Researcher: The site presents greasy helical side chains beside a strand whose backbone offers hydrogen bonds, so a binder faces two kinds of chemistry at once. The target is late endosomal/lysosomal adaptor and MAPK and MTOR activator 5 from Paramecium, or possibly one domain of it.

Target sequence: MDESGIIGQMILESSGRIKKSSGTLDNPKLIPFITTIVSSTAKILEKQSLNRVTLSYQESDIIIYIDQSDIVVLERKK

Starting minibinder, 69 residues: MEELMKKLGVTPKQHKLYMALAPIMYKNFPGPPYKIVDNNGQSPETKRKQKQFNELYKAYKEIKDALEN

The two are predicted to dock like this:
Amino acid sequence: MDESGIIGQMILESSGRIKKSSGTLDNPKLIPFITTIVSSTAKILEKQSLNRVTLSYQESDIIIYIDQSDIVVLERKK
Amino acid sequence: MEELMKKLGVTPKQHKLYMALAPIMYKNFPGPPYKIVDNNGQSPETKRKQKQFNELYKAYKEIKDALEN
């Protein structure tokens, strides 16, 4: 019955504009942090392609990945 | 900090990228900093960059913790 424990979502266009935000991630103040994480990490990797970034909190994980130019952010309860 | 950069083989350009991330991780994500996954999982090259960030972040955190005591 527990499908994934998703408690928050944010989808950003490549421009940084919000397509969707819900739950724990319904907070536009997060946008600069998310975009900086994605852009800096992608540049650090140089030749490797970024698949995702995982941030571990005490009771949840935040997963950030790219889907067709959109930045997708999910928070999943541990 | 320049001496740690040389030990880790971190260029000034790379250091600038890591230091853009460190305050975000310190204030907003207090657990382990973050894990980078490339399309091959964590290739040796990605593991080296993960380690570079982890070491620079550790030094950053020690300084920030001391300043806030």
């Amino acid at each position: 019955m527990d499908e994934s424990g998703i408690i928050g979502q944010m989808i950003l266009e490549s421009s940084g504009r919000i397509k969707k935000s819900s739950g724990t991630l319904d907070n536009p103040k997060l946008i600069p942090f998310i975009t900086t994480i994605v852009s800096s990490t992608a540049k650090i990797l140089e030749k490797q392609s970024l698949n995702r970034v995982t941030l571990s909190y005490q009771e949840s994980d935040i997963i950030i990945y790219i889907d067709q130019s959109d930045i997708v952010v999910l928070e999943r309860k541990k | 900090m320049e001496e740690l950069m040389k030990k880790l083989g971190v260029t000034p350009k790379q250091h600038k990228l890591y230091m853009a991330l460190a305050p975000i991780m310190y204030k907003n994500f207090p657990g382990p900093p973050y894990k980078i996954v490339d399309n091959n999982g964590q290739s040796p090259e990605t593991k080296r960059k993960q380690k570079q960030f982890n070491e620079l972040y550790k030094a950053y955190k020690e300084i920030k913790d001391a300043l806030e005591n």

Modeller: All structures and binding effects here are computed predictions, not experimental findings. The binder's second helix lies against the target's helical face, from Phe33 to Ile44. Its strand pairs with the target's around Arg52 and Thr54, and its third helix reaches target Leu45 and Glu46. Each mutant is built on and compared with the reference, the best design so far.

Researcher: Does changing alanine 20 to serine and proline 32 to alanine make the association less stable?

Modeller: No, it is predicted to become far more stable. In the second helix, Ala20 only grazes the target, whereas Ser20 hydrogen-bonds to target Ser40. In the loop, Pro32 brushes target Ser56, while Ala32 rests on target Leu55 and Tyr57. Binder Pro33, Tyr34 and Ser43 also gain hydrogen bonds to target Ser56, Thr41 and Gln48, respectively. Neither change can be credited alone, and both enter the reference.

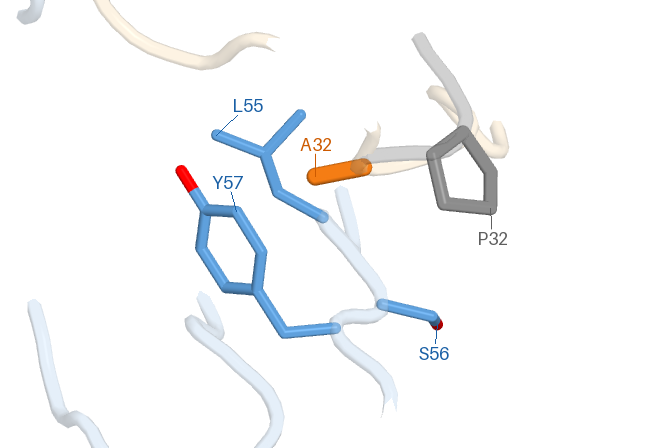
Proline 32 to alanine near target Leu55, Ser56 and Tyr57, with the old binder overlaid on the new pose, the old side chain gray, the new orange and the target's residues blue. These views use one predicted model apiece and draw its polar contacts as dashes; a bond that most other predictions lack is treated as absent in the text.

Researcher: Can I order methionine 25 to leucine without worrying about losing binding?

Modeller: Yes, binding is expected to improve, and Leu25 is kept. Met25, in the second helix, lies against target Ile37 and Leu55, while leucine only skims them. Lighter contact does not explain the gain.

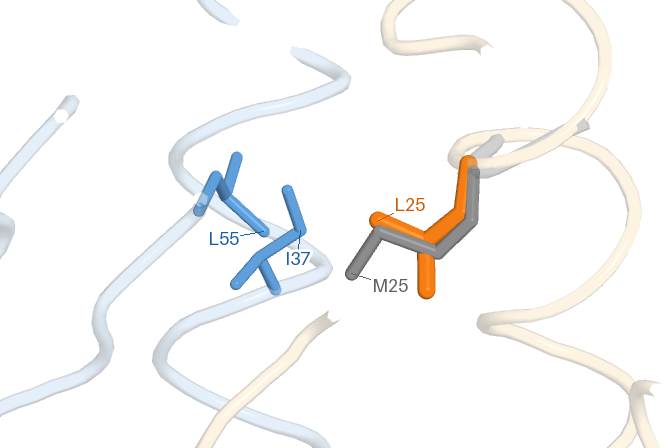
Methionine 25 to leucine beside target Ile37 and Leu55.

Researcher: Can the serine 43 to glutamine mutant out-bind the reference?

Modeller: No, it is predicted to fall far short. The loop serine hydrogen-bonds to target Gln48, and the longer glutamine may not fit that geometry. The mutant cannot be placed reliably, so its contacts are unknown. Ser43 stays.

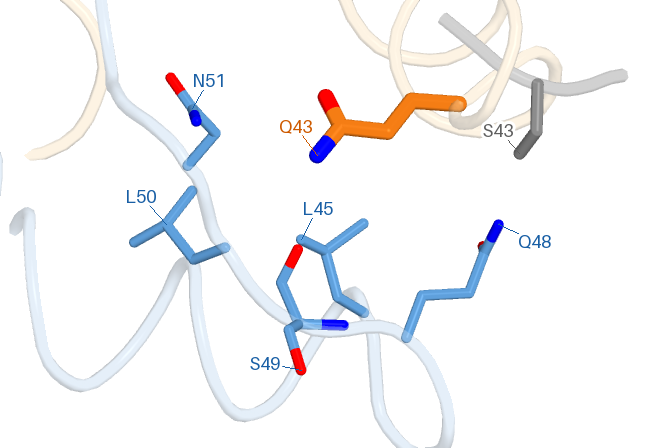
Serine 43 to glutamine, overlaid on the reference pose near target Gln48 and Ser49.

Researcher: Does leucine 17 to glutamate favour or disfavour binding?

Modeller: It disfavours predicted binding, so Leu17 stays. This second-helix leucine sits against target Lys43 and Ile44. Glutamate keeps those contacts and hydrogen-bonds to target Ser40, but binder Ser20 loses its own bond there. Trading one bond for another probably cannot pay for putting a charge beside isoleucine.

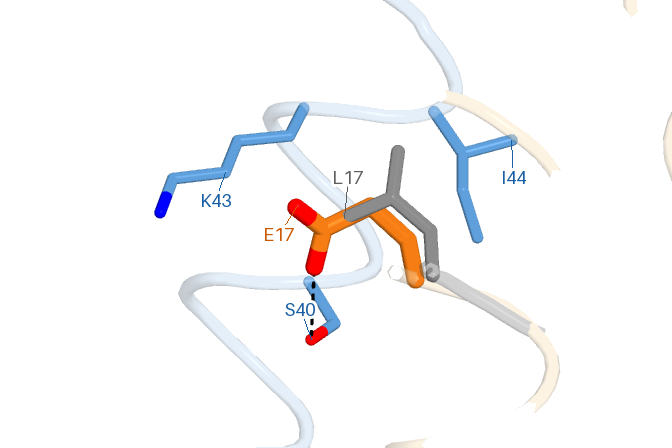
Leucine 17 to glutamate beside target Ser40, Lys43 and Ile44.

Researcher: Does leucine 17 to arginine, together with leucine 21 to glutamine, weaken binding?

Modeller: Yes, the predicted loss is large. The two leucines cover target Ile37, Ser40, Lys43 and Ile44, and the mutant has no dependable bound arrangement. Polar groups plausibly spoil this hydrophobic helix face, though the blame cannot be divided. Both leucines remain.

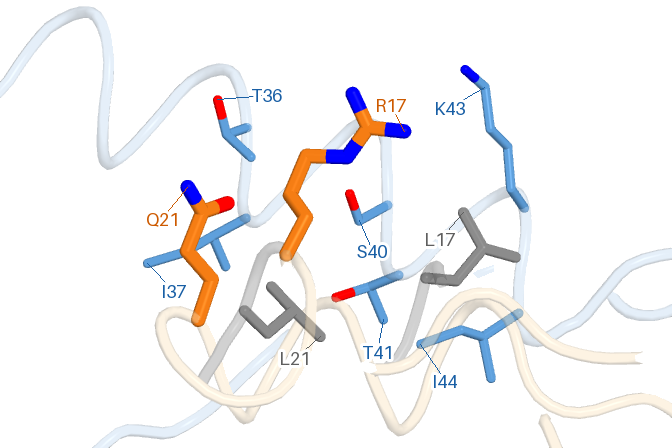
Leucine 17 to arginine and leucine 21 to glutamine, overlaid on the reference pose near target Ile37, Ser40 and Ile44.

Researcher: Is the association less stable with leucine 21 to lysine and leucine 25 to tyrosine?

Modeller: Yes, far less stable as modelled, and neither is kept. Both leucines face target Ile37, but the mutant sits differently and neither replacement holds a steady target contact. Charge at 21, bulk at 25, or both may prevent the original fit.

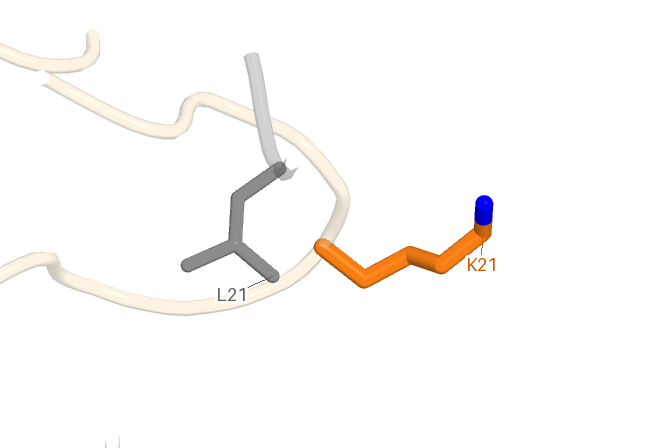
Leucine 21 to lysine, with the old binder overlaid on the new pose and no target residue near enough to draw.

Researcher: Is tyrosine 34 to phenylalanine safe to order?

Modeller: No, binding is expected to drop sharply. On the binder's strand, Tyr34 lies against target Val53 and Leu55 and hydrogen-bonds to target Thr41. Phenylalanine lacks only the hydroxyl, yet the pose shifts and the ring has no lasting contact. That suggests the hydroxyl anchors it. Tyr34 stays.

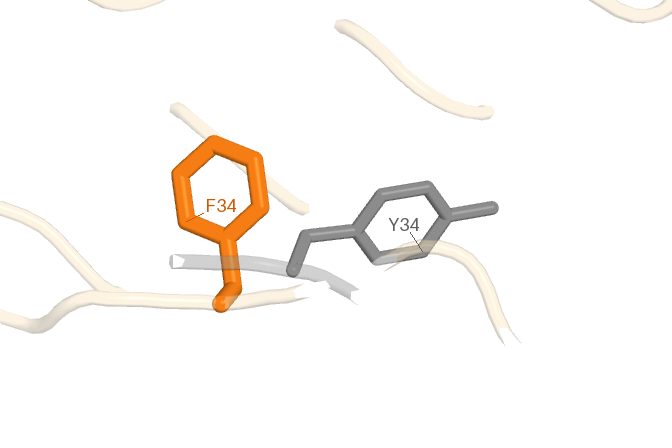
Tyrosine 34 to phenylalanine, with the old binder overlaid on the new pose and no target residue within drawing range.

Researcher: Can phenylalanine 29 to methionine beat the reference?

Modeller: No, its computed binding is much weaker, so Phe29 remains. This loop ring touches target Ile37, Leu55 and Ile62. Methionine keeps Leu55 and reaches target Tyr57 but leaves both isoleucines. A flexible chain probably fills this space less well than a broad ring.

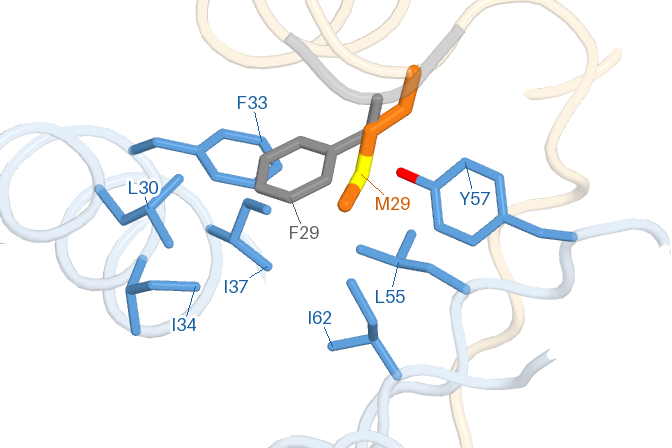
Phenylalanine 29 to methionine among target Ile37, Leu55, Tyr57 and Ile62.

Researcher: Comment on whether proline 33 to lysine favours or disfavours binding.

Modeller: It favours binding in the prediction, and Lys33 joins the reference. Both residues make a backbone hydrogen bond with target Ser56, while binder Leu25 now settles against target Leu55. Removing proline's ring may let the strand relax, since nothing points to a partner for the new charge.

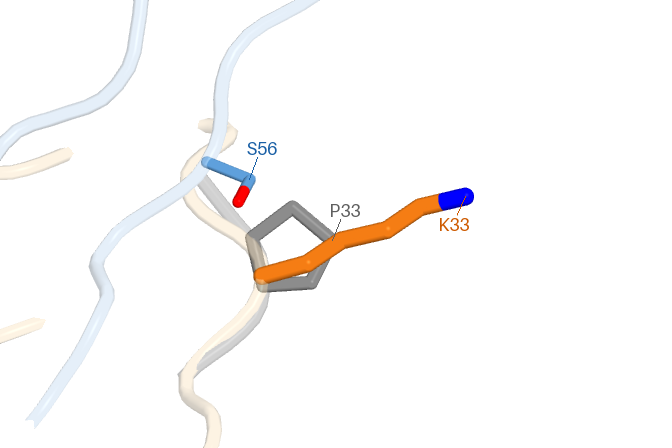
Proline 33 to lysine beside target Ser56.

Researcher: Do leucine 21 to histidine and valine 37 to leucine weaken binding?

Modeller: Yes, predicted binding weakens greatly, and both are dropped. His21 still meets target Ile37 and Ser40, and the binder's strand still pairs with target Asn51 and Arg52 through position 37. Burying a polar histidine could be costly, but the contacts do not explain the loss.

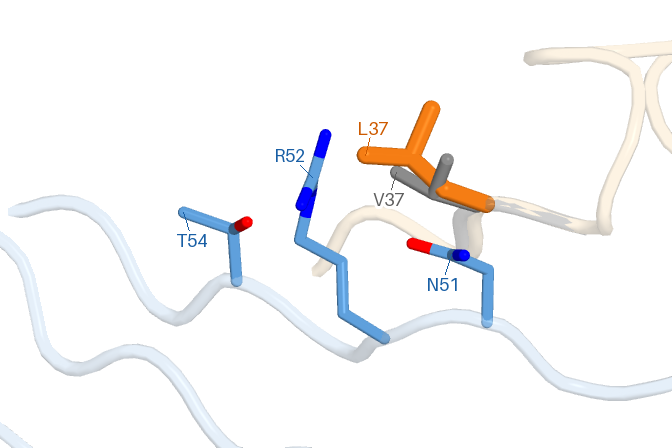
Valine 37 to leucine beside target Asn51, Arg52 and Thr54.

Researcher: Does glutamate 45 to aspartate destabilize the association?

Modeller: No, computed stability is about the same. In the third helix, glutamate grazes target Gln48 and aspartate grazes target Leu45, so neither seems to contribute much. The reference keeps Glu45.

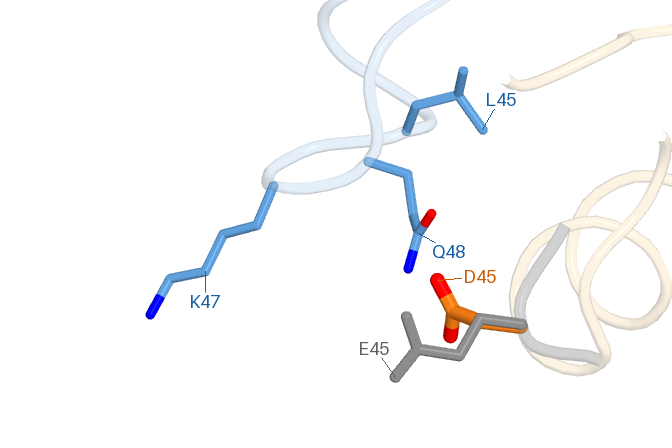
Glutamate 45 to aspartate near target Leu45, Lys47 and Gln48.

Researcher: Can I order lysine 35 to arginine without losing binding?

Modeller: Yes, binding is expected to hold steady. This strand position bonds to target Thr54 through its backbone, which either residue supplies. An added hydrogen bond from binder Asp38 to target Gln48 brings no evident benefit, and Lys35 stays.

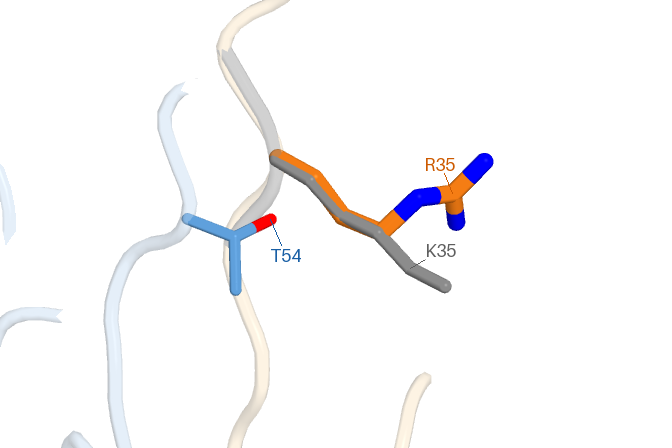
Lysine 35 to arginine beside target Thr54.

Researcher: Can the tyrosine 18 to glutamate mutant out-bind the reference?

Modeller: No, it is predicted to fall far behind. Tyr18, in the second helix, covers target Ile44, which glutamate hardly reaches. Binder Lys49 also loses its hydrogen bonds to the backbone of target Ile44 and Leu45, so the ring may support that arrangement too. Tyr18 remains.

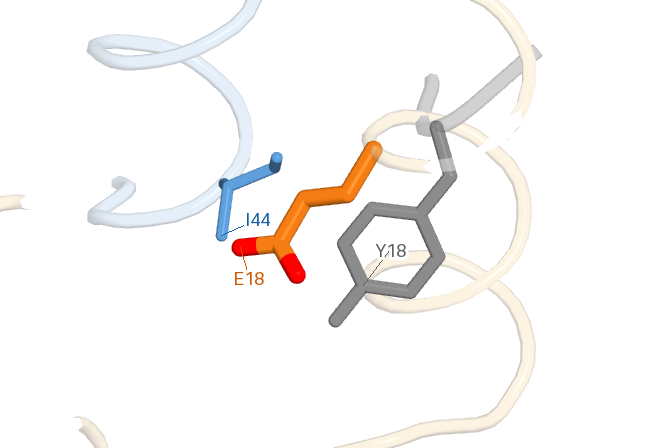
Tyrosine 18 to glutamate beside target Ile44.

Researcher: Does tyrosine 18 to valine, with lysine 49 to valine, favour or disfavour binding?

Modeller: The pair disfavours modelled binding and is not kept. Val18 makes only glancing contact with target Ile44. In the third helix, Val49 still touches that isoleucine but cannot reproduce lysine's hydrogen bonds to the target backbone or its salt bridge with target Glu46. Binder Ser20 loses its bond too, and new contacts with target Gln48 apparently fail to compensate.

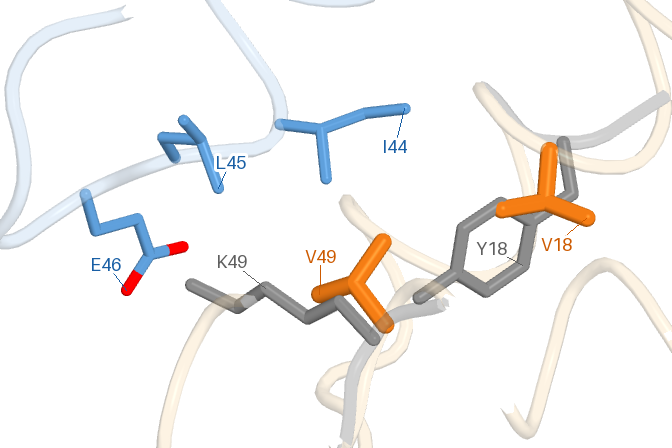
Lysine 49 to valine and tyrosine 18 to valine near target Ile44, Leu45 and Glu46.

Researcher: Does aspartate 38 to leucine weaken binding?

Modeller: Yes, by a large predicted margin. Asp38, at the strand's end, lightly touches the target, whereas leucine presses against target Leu45 and Gln48. Binder Asn39 gains contacts, but binder Lys49 loses its bond to the backbone of target Leu45. The added bulk may disturb this polar corner. Asp38 stays.

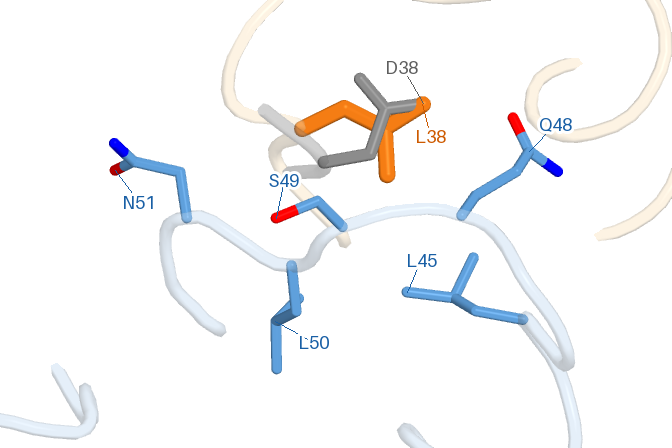
Aspartate 38 to leucine near target Leu45, Gln48, Ser49 and Asn51.

Researcher: Does valine 37 to phenylalanine make the association less stable?

Modeller: No, predicted stability is about level, and Val37 stays. Phenylalanine keeps the pairing with target Asn51 and Arg52 and adds contact with target Thr54, while binder Asn39 loses its backbone bond to target Ser49. This tolerance of bulk hints that histidine caused the earlier paired loss, without proving it.

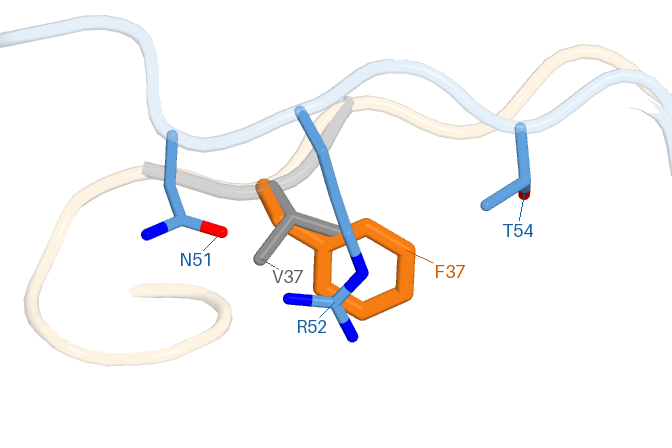
Valine 37 to phenylalanine beside target Asn51, Arg52 and Thr54.

Researcher: Can I safely order tyrosine 18 to arginine with aspartate 38 to isoleucine?

Modeller: No, binding is expected to fall steeply, so neither is adopted. The mutant gives up the ring on target Ile44 and the small acid near target Gln48, and its placement is too uncertain to assign contacts. Single changes at both positions also fare badly, so either could contribute.

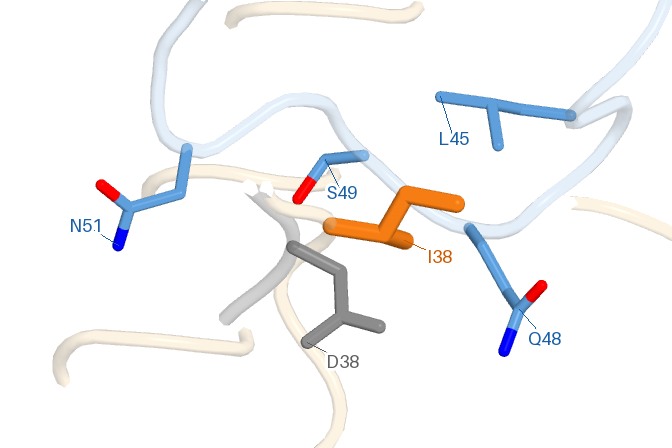
Aspartate 38 to isoleucine with target Leu45, Gln48, Ser49 and Asn51.

Researcher: Can glutamate 45 to alanine out-bind the reference?

Modeller: No, the prediction is a tie, and Glu45 remains. Alanine, like glutamate, merely brushes target Gln48, suggesting that neither length nor charge matters much here.

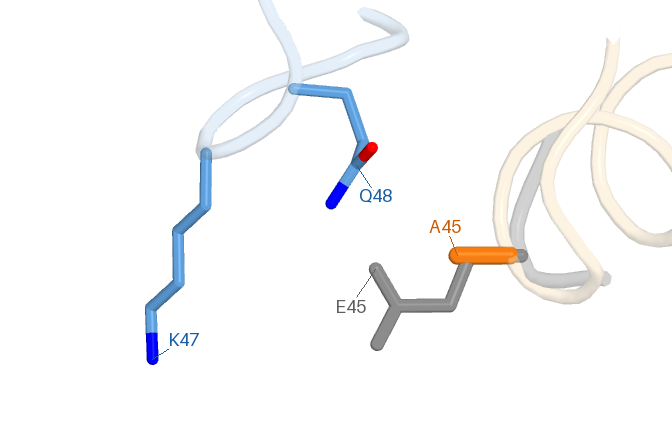
Glutamate 45 to alanine near target Lys47 and Gln48.

Researcher: Does lysine 35 to threonine favour or disfavour binding?

Modeller: It is predicted to do neither, so Lys35 stays. The backbone bond to target Thr54 persists, as with arginine, and the positive charge appears dispensable.

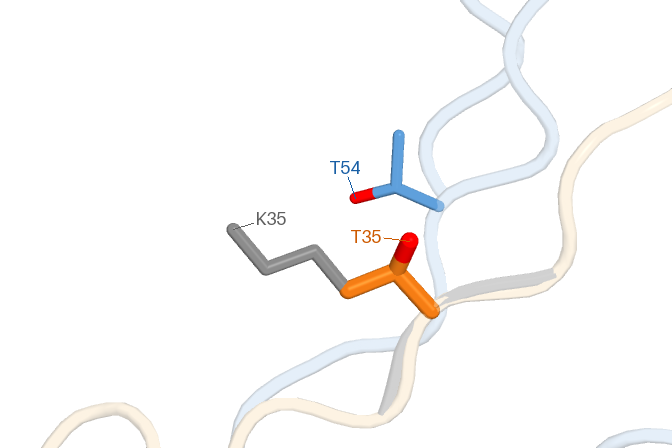
Lysine 35 to threonine beside target Thr54.

Researcher: Which design ranks best overall?

Modeller: The one combining alanine 20 to serine, methionine 25 to leucine, proline 32 to alanine and proline 33 to lysine. It is predicted to bind far better than the start, with a confidently modelled interface.

Its sequence: MEELMKKLGVTPKQHKLYMSLAPILYKNFPGAKYKIVDNNGQSPETKRKQKQFNELYKAYKEIKDALEN

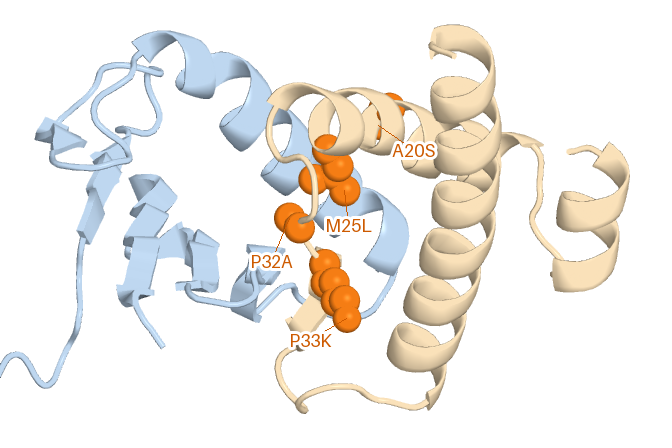
The whole final complex, with the target pale blue, the binder pale orange and side chains that differ from the start as orange spheres.

Researcher: What does this target want from a binder?

Modeller: The predictions favour hydrophobic cover for target Ile37, Ile44 and Leu55, supplied by binder leucines at 17, 21 and 25 and aromatic rings at 18 and 29. They favour tyrosine at 34, whose hydroxyl reaches target Thr41, and a strand that pairs backbone to backbone with the target from Asn51 to Ser56. The preferred design has no proline at 32 or 33, although the benefit of Ala32 cannot be separated from that of Ser20.

Around the target's loop, they favour small polar residues, binder Asp38 and Ser43, and probably Lys49 for its hydrogen bonds and its salt bridge with target Glu46. Binder positions 35 and 45 tolerate the alternatives tried, and 37 accepts phenylalanine. The predictions argue against charged or strongly polar replacements at 17, 18 and 21, though 21 is only changed in pairs, and against leucine at 38 or glutamine at 43. An added contact does not by itself mean better predicted binding, particularly when a neighbour loses a hydrogen bond in exchange.